# Side-chain replacements in a minibinder against a Borreliaceae DUF1893 protein

The site on this DUF1893 domain-containing protein from Borreliaceae poses a mixed chemical problem. A strand offers backbone hydrogen bonds, while aromatic, aliphatic and charged side chains lie close together around it, so a binder must cover nonpolar surface without stranding polar groups. All structures and binding outcomes here are computed estimates, not measurements.

Target sequence: MISGLNPTLRLFKDHKILYSNMERGLKPLLEVDNFINKYIQNKEGLEIYDKVVGKAAAVIIYNIGLQNVQAGVVSQPAKDFLESRGIKVAYKKLVEKINDRAESLIESLENPEEVYKYMIKRGIIVNNL

Starting binder, 63 residues: SGEEIYIVISAGRDISKAQWREQEAVFLELRRKGYEAAVVALPLTPEELRRNRERVERLLRAA

Folding the sequences together gives this model.
């Protein structure tokens, strides 16, 4: 449940907020991808804030093509994945895993294609890229 | 989806924290009505901003 007006996802450029969403889950990441593709000509300097970054979120962030991530909470597998791809991660809290059974299973998968296929197969996301 | 409702704040002006809170309150109301929404800053013309505001207001009035 979202408590108050706390964002779950924000997109920044030059310290200005371009996109803000308070919906939970992975959907805001997919929606911000659509926003970026429609309105942003140059992805350089874009920074994303996401309240909770597990590996599923990390894979989506990687596929958007962003180089800078701020996380409220990031899991070790998500951090490792992002950093192995040259993506800078800042965070308030680092945890061993996200306390969500589906995310724990996803965090054991080795590459982004496997993560995407699993998420689509399980109905976690819809393939409409 | 391609049906996300944008609540547009002008990118050409500094937006106060109070203005952001107002737009996020609109976000919550649209969400309660079943709309997918986001608050966005875009460099729209005054006419485009007016059109967006009118659309959002119509959605808020709809049952």
């Amino acid at each position: 449940m979202i408590s108050g007006l706390n964002p779950t996802l924000r997109l920044f450029k030059d310290h200005k907020i371009l996109y803000s969403n308070m919906e939970r889950g992975l959907k805001p990441l997919l929606e911000v991808d659509n926003f970026i593709n429609k309105y942003i000509q140059n992805k350089e300097g874009l920074e994303i804030y996401d309240k909770v970054v597990g590996k599923a979120a990390a894979v989506i962030i990687y596929n958007i093509g962003l180089q800078n991530v701020q996380a409220g909470v990031v899991s070790q597998p998500a951090k490792d994945f992002l950093e192995s791809r040259g993506i800078k991660v800042a965070y308030k809290k680092l945890v061993e895993k996200i306390n969500d059974r589906a995310e724990s299973l996803i965090e054991s998968l080795e590459n982004p294609e496997e993560v995407y296929k699993y998420m689509i197969k399980r109905g976690i996301i819809v393939n409409n890229l | 989806s391609g049906e996300e409702i944008y609540i547009v704040i002008s990118a050409g002006r500094d937006i106060s924290k109070a203005q952001w809170r107002e737009q996020e309150a609109v976000f919550l109301e649209l969400r309660r009505k079943g709309y997918e929404a986001a608050v966005v800053a875009l460099p729209l013309t005054p006419e485009e901003l007016r059109r967006n505001r009118e659309r959002v207001e119509r959605l808020l009035r709809a049952a």

Each mutant is compared with its parent, the best design up to that point.

## 1. E36R and A38R

With E36R and A38R, the binder is predicted to grip the target far worse. In the parent, loop residue Glu36 forms a salt bridge with target Lys27, and Ala38, on the second strand, rests against target Tyr19. The mutant cannot be placed reliably on the target. Charge reversal or crowding at Tyr19 could be responsible, but this pair does not separate them. Neither replacement is kept.

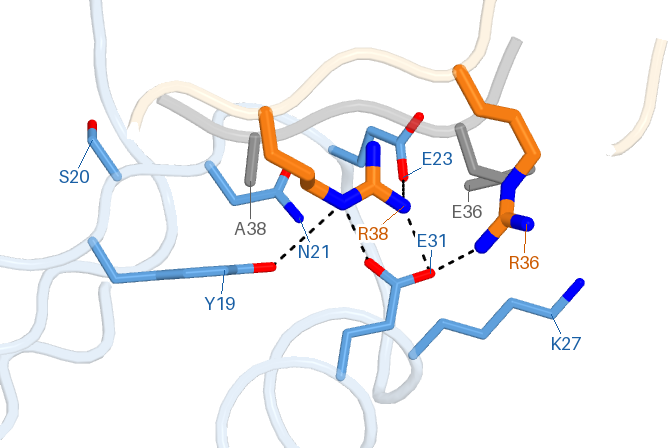
E36R and A38R near target Tyr19, Lys27 and Glu31, with old side chains in gray, new ones in orange and target residues in blue. Here and below, any dashes link polar atoms that lie close in one sampled model; the text counts only contacts that most of the models share.

## 2. L42Q

The L42Q mutant is computed to underperform the parent by a wide margin. Binder Leu42, on the second strand, lies against target Phe35 and Tyr39, and with glutamine no dependable binding mode emerges. A polar amide probably pays a desolvation cost that these rings cannot repay. Leu42 stays.

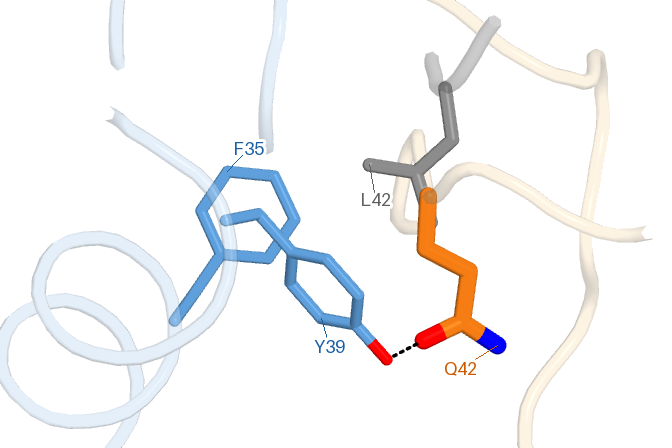
L42Q beside target Phe35 and Tyr39.

## 3. E4D

After E4D, the binder is expected to hold the target more loosely than the parent does. Binder Glu4, in a loop, hydrogen-bonds to target Tyr19 and touches both that residue and the like-charged Glu31. The mutant's placement is uncertain. Aspartate may retain the repulsion while lacking the reach for compensating contacts. The parent is unchanged.

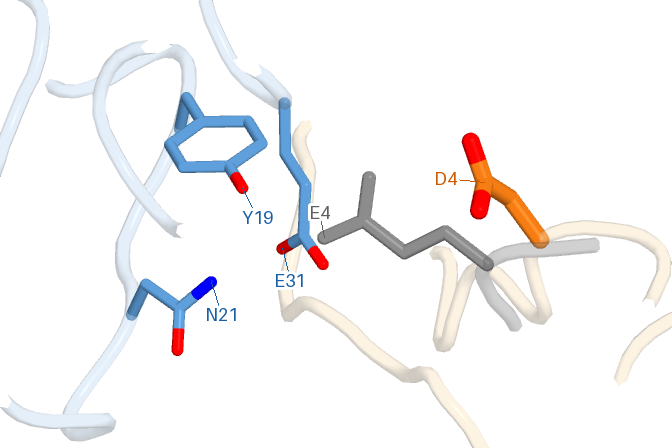
E4D with target Tyr19, Asn21 and Glu31.

## 4. E24F and L28I

For E24F with L28I, the prediction is greatly weakened binding. On the binder's first helix, Glu24 forms a salt bridge with target Arg10 and a hydrogen bond to Ser20, and both it and binder Leu28 contact target Met22. The mutant has no well-defined bound position. Phenylalanine cannot make these polar interactions, a plausible cause, although β-branched isoleucine may also fit poorly. Both replacements are dropped.

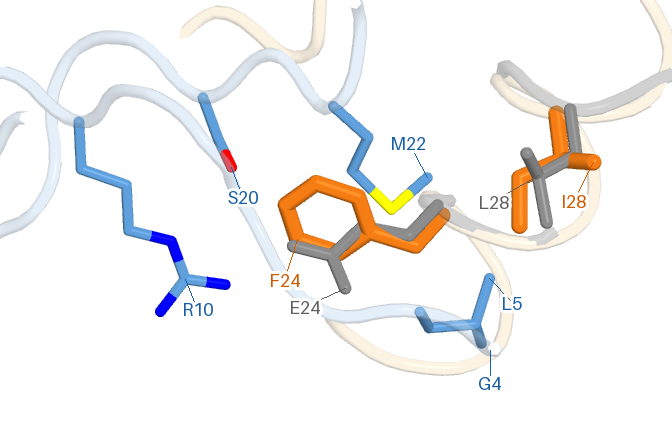
E24F and L28I, overlaid on the parent's pose, with target Leu5, Arg10, Ser20 and Met22.

## 5. A38T

With A38T, the modelled grip is far worse. The methyl group of binder Ala38 meets target Tyr19, whereas the mutant yields no trustworthy complex. Threonine generally suits strands, so lack of room against the ring is a likelier explanation, and one that also fits the earlier arginine mutant. Ala38 is retained.

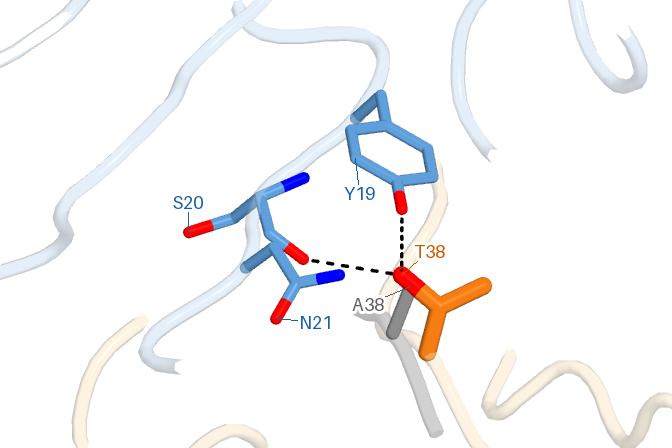
A38T next to target Tyr19, Ser20 and Asn21.

## 6. V39L and V40I

The mutant carrying V39L and V40I falls far below the parent in predicted binding. Binder Val39 pairs its backbone with that of target Ser20, and binder Val40 sits against target Tyr19 and Phe35. How the mutant docks is unresolved. Each replacement adds just one methylene, which suggests a tight fit around this strand, though either could account for the loss. Both valines stay.

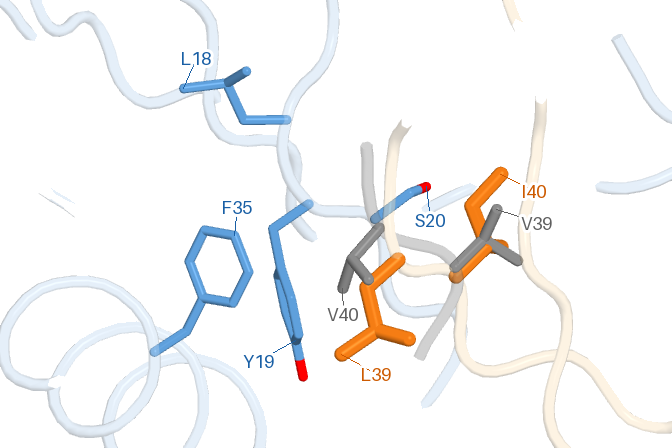
V39L and V40I with target Leu18, Tyr19, Ser20 and Phe35.

## 7. L44V

After L44V, the binder is predicted to hold the target far more tightly than the parent does. Neither residue at this loop position makes a persistent target contact. Elsewhere, the backbone of binder Ala37 gains a hydrogen bond to target Asn21. The second strand may be seated differently, but the contacts do not explain so large an effect. This mutant becomes the parent.

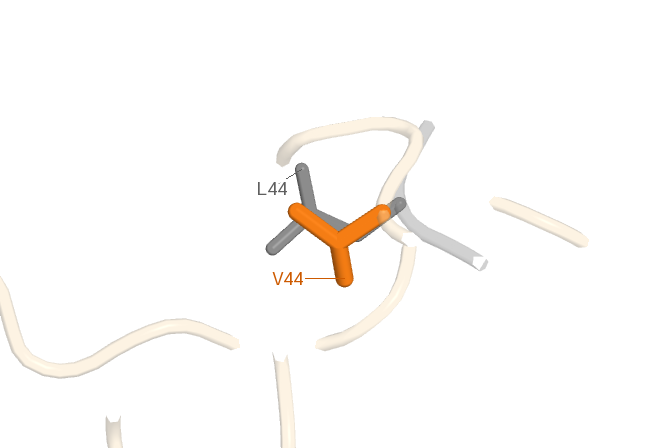
L44V, with no target residue near enough to be drawn.

## 8. F27Y and R31E

For F27Y with R31E, computed binding is much weakened. On the binder's first helix, Phe27 covers target Asn21 and Met22, while Arg31 forms a salt bridge with target Glu23. No reliable arrangement is found for the mutant. An acid facing Glu23 would turn attraction into repulsion, although the added tyrosine hydroxyl may also contribute. Neither is carried forward.

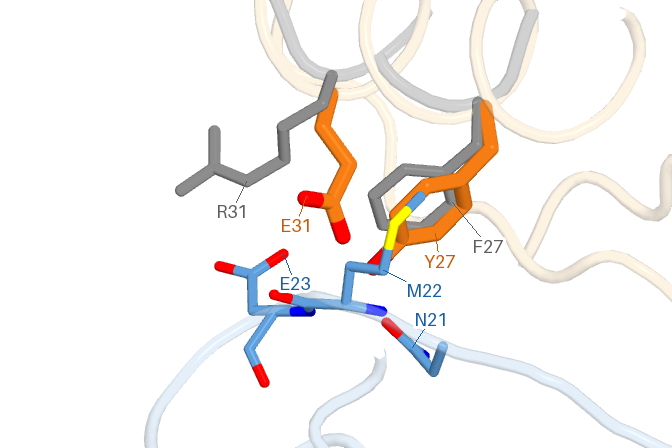
F27Y and R31E, overlaid on the parent's pose, with target Asn21, Met22 and Glu23.

## 9. Y6F

With Y6F, the binder is expected to grip the target less well. Either ring at this first-strand position contacts target Phe35 and Tyr39. Binder Glu4 loses its packing against target Tyr19, while binder Phe27 gains contact with target Glu23. Since the aromatic contacts survive, the hydroxyl appears to matter, perhaps by organizing nearby polar groups. Tyr6 stays.

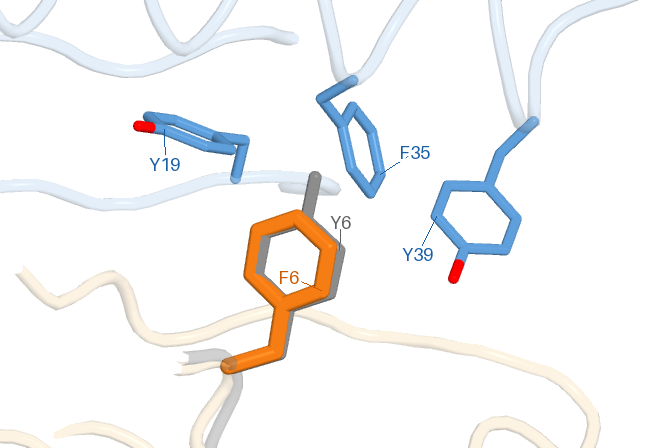
Y6F among target Tyr19, Phe35 and Tyr39.

## 10. F27M and V40F

The mutant with F27M and V40F is predicted to underperform the parent. Binder Met27 keeps the contacts with target Asn21 and Met22 and adds Ser20, and binder Phe40 meets target Tyr19 and Phe35, as valine does. Binder Trp20 gains contact with target Leu18 and Tyr19, but binder Glu4 leaves Tyr19 and Glu31 for a salt bridge with target Lys27. The larger ring may displace Glu4, though neither replacement is tested alone. Both are set aside.

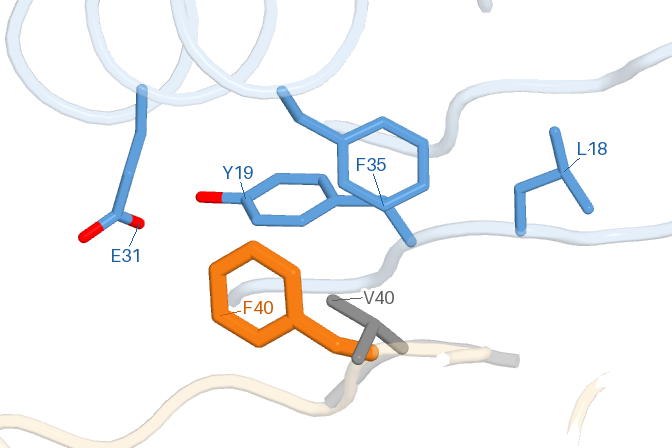
V40F with target Leu18, Tyr19, Glu31 and Phe35.

## 11. K17E

After K17E, the modelled hold on the target is tighter than the parent's. Binder Lys17, on the first helix, has no lasting target contact, whereas Glu17 forms a salt bridge with target Arg10. Binder Arg21 also gains a hydrogen bond to the backbone of target Leu5, and binder Trp20 and Phe27 reach target Leu18 and Glu23, respectively. Better charge complementarity around Arg10 probably helps seat the helix. K17E joins L44V in the parent.

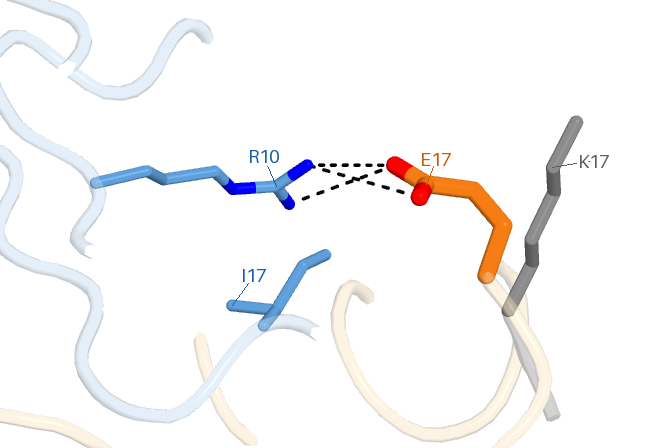
K17E near target Arg10 and Ile17.

## 12. A41G

For A41G, the prediction is sharply weakened binding. Binder Ala41 makes a backbone hydrogen bond with target Leu18 and also nestles against it, while glycine keeps only the hydrogen bond. Binder Asp14 and Glu17 lose their respective salt bridges with target Lys16 and Arg10, and binder Glu4 loses a hydrogen bond to target Asn21. Removing the methyl group probably costs both packing and strand rigidity. Ala41 is retained.

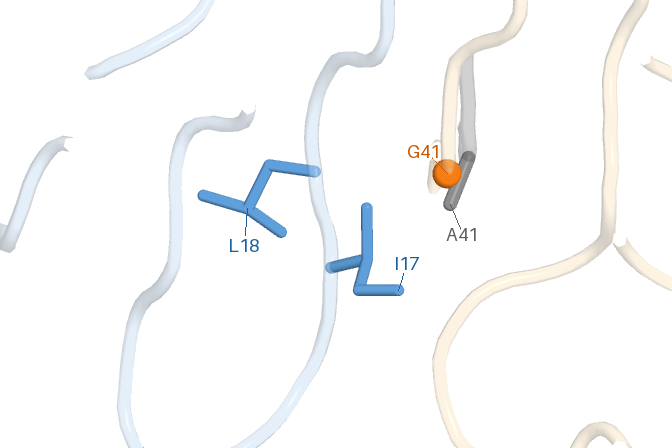
A41G beside target Ile17 and Leu18.

## 13. E4L and F27Q

With E4L and F27Q, the binder is predicted to grip the target better. Binder Leu4 gives up glutamate's hydrogen bonds to target Tyr19 and Asn21, but touches target Glu31 without charge repulsion. Binder Gln27 still lies against target Asn21 and Met22, and now hydrogen-bonds to Asn21 and the Met22 backbone. Binder Arg21 gains a hydrogen bond to target Asn6, while binder Ala37 loses its bond to Asn21. Relieved repulsion and the new amide interactions may both help, but their shares are unknown. Both replacements pass into the parent.

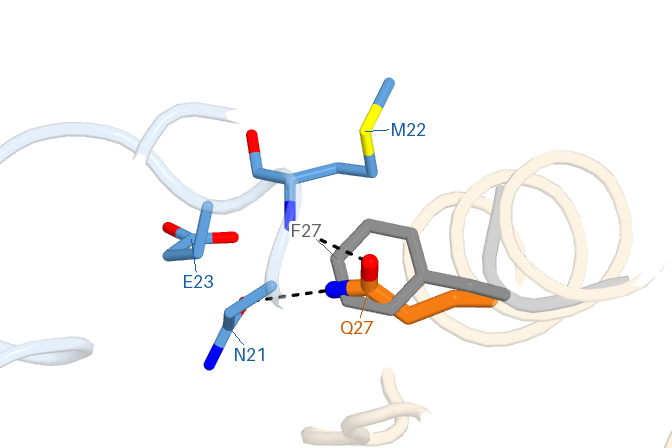
F27Q with target Asn21, Met22 and Glu23.

## 14. Q27M and L42F

The mutant with Q27M and L42F is computed to fall far short of the parent. Binder Met27 touches target Ser20, Asn21 and Met22 but lacks glutamine's hydrogen bonds. Binder Phe42 contacts target Phe35 and Tyr39, as leucine does, yet binder Tyr6 loses both rings. Competition for that aromatic surface and the missing hydrogen bonds are both plausible causes. Neither replacement is kept.

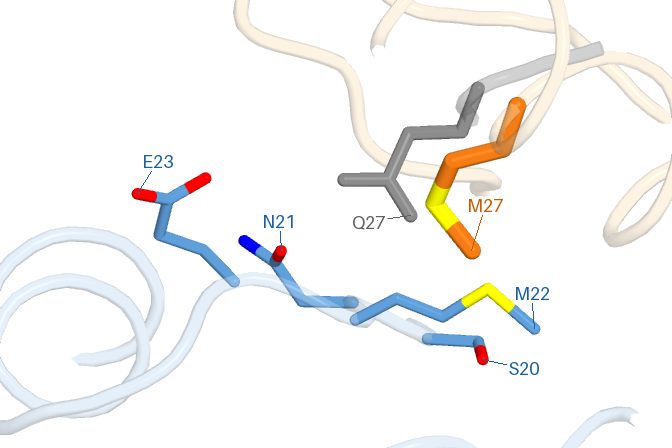
Q27M with target Ser20, Asn21, Met22 and Glu23.

## 15. E36R

After E36R, the binder is expected to hold the target about as tightly as the parent does. Binder Arg36 exchanges the salt bridge with target Lys27 for bridges with target Glu23 and Glu31, while remaining near the now like-charged lysine. These effects may roughly cancel. The result points to A38R as the main liability in the first mutant, although the parent differs. Glu36 stays.

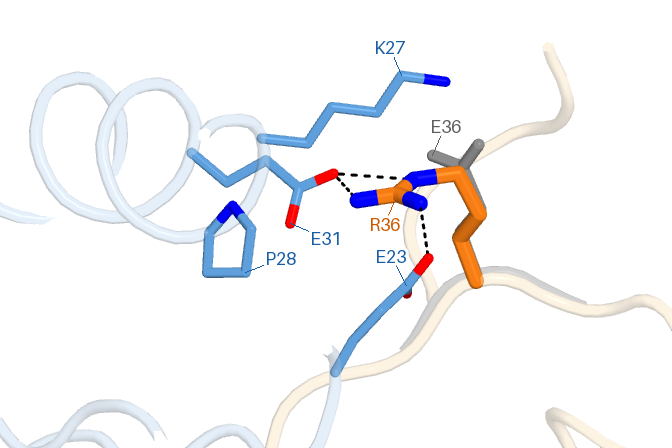
E36R among target Glu23, Lys27, Pro28 and Glu31.

## 16. S10P and E36R

For S10P with E36R, predicted binding is essentially unchanged. Neither serine nor proline at binder position 10, on the first strand, engages the target steadily. Binder Arg36 again trades the bridge to target Lys27 for one to Glu31. Proline often disrupts strands, but no net penalty is apparent in this pair. The parent is retained.

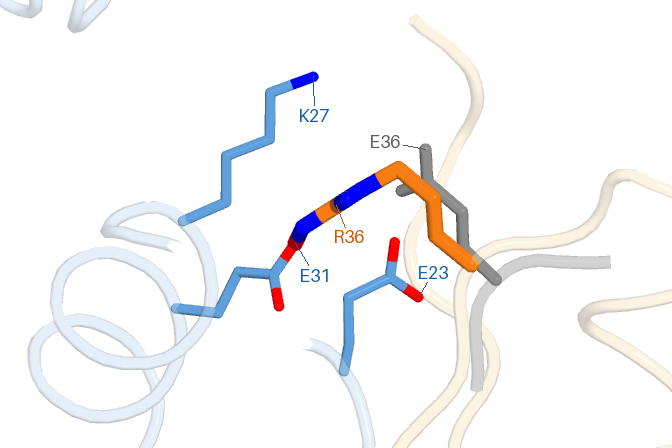
E36R with target Glu23, Lys27 and Glu31.

## Final design and target preferences

The best design is mutant 13, which carries E4L, K17E, F27Q and L44V. It is predicted to bind far better than the start, and its interface is modelled with confidence.

Final sequence: SGELIYIVISAGRDISEAQWREQEAVQLELRRKGYEAAVVALPVTPEELRRNRERVERLLRAA

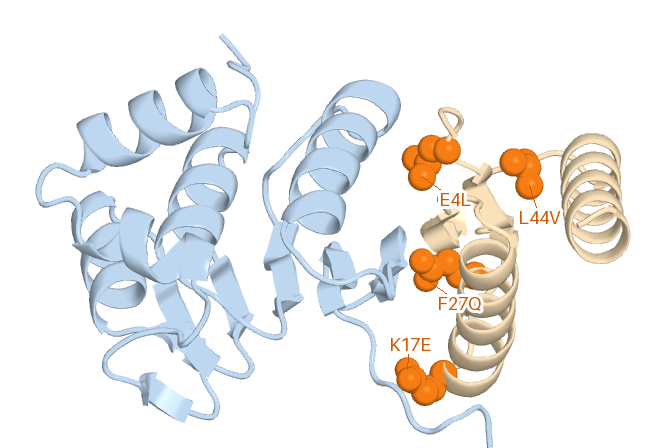
The final complex, with the target in pale blue, the binder in pale orange and side chains that differ from the start as orange spheres.

The predictions favor a binder strand whose Val39 and Ala41 pair with the backbone of target Ser20 and Leu18. Its side chains are best kept compact and nonpolar, with Ala38, Val40 and Leu42 covering target Tyr19, Phe35 and Tyr39. Binder Tyr6 shares that surface and, in the final model, hydrogen-bonds to target Glu31. Valine is favored at binder position 44, for reasons the contacts leave open.

On the binder's first helix, the predictions favor acids at positions 17 and 24 for target Arg10, and Arg31 for target Glu23, with Trp20 and Leu28 supplying nonpolar contact. An amide at binder position 27 is favored together with leucine at position 4. The evidence for positions 24, 27, 28 and 31 comes only from paired replacements, and Trp20 is never varied. Binder position 36 accepts either charge. The changes most clearly to avoid are added bulk at 38, glycine at 41, a polar amide at 42, aspartate at 4 and loss of the Tyr6 hydroxyl.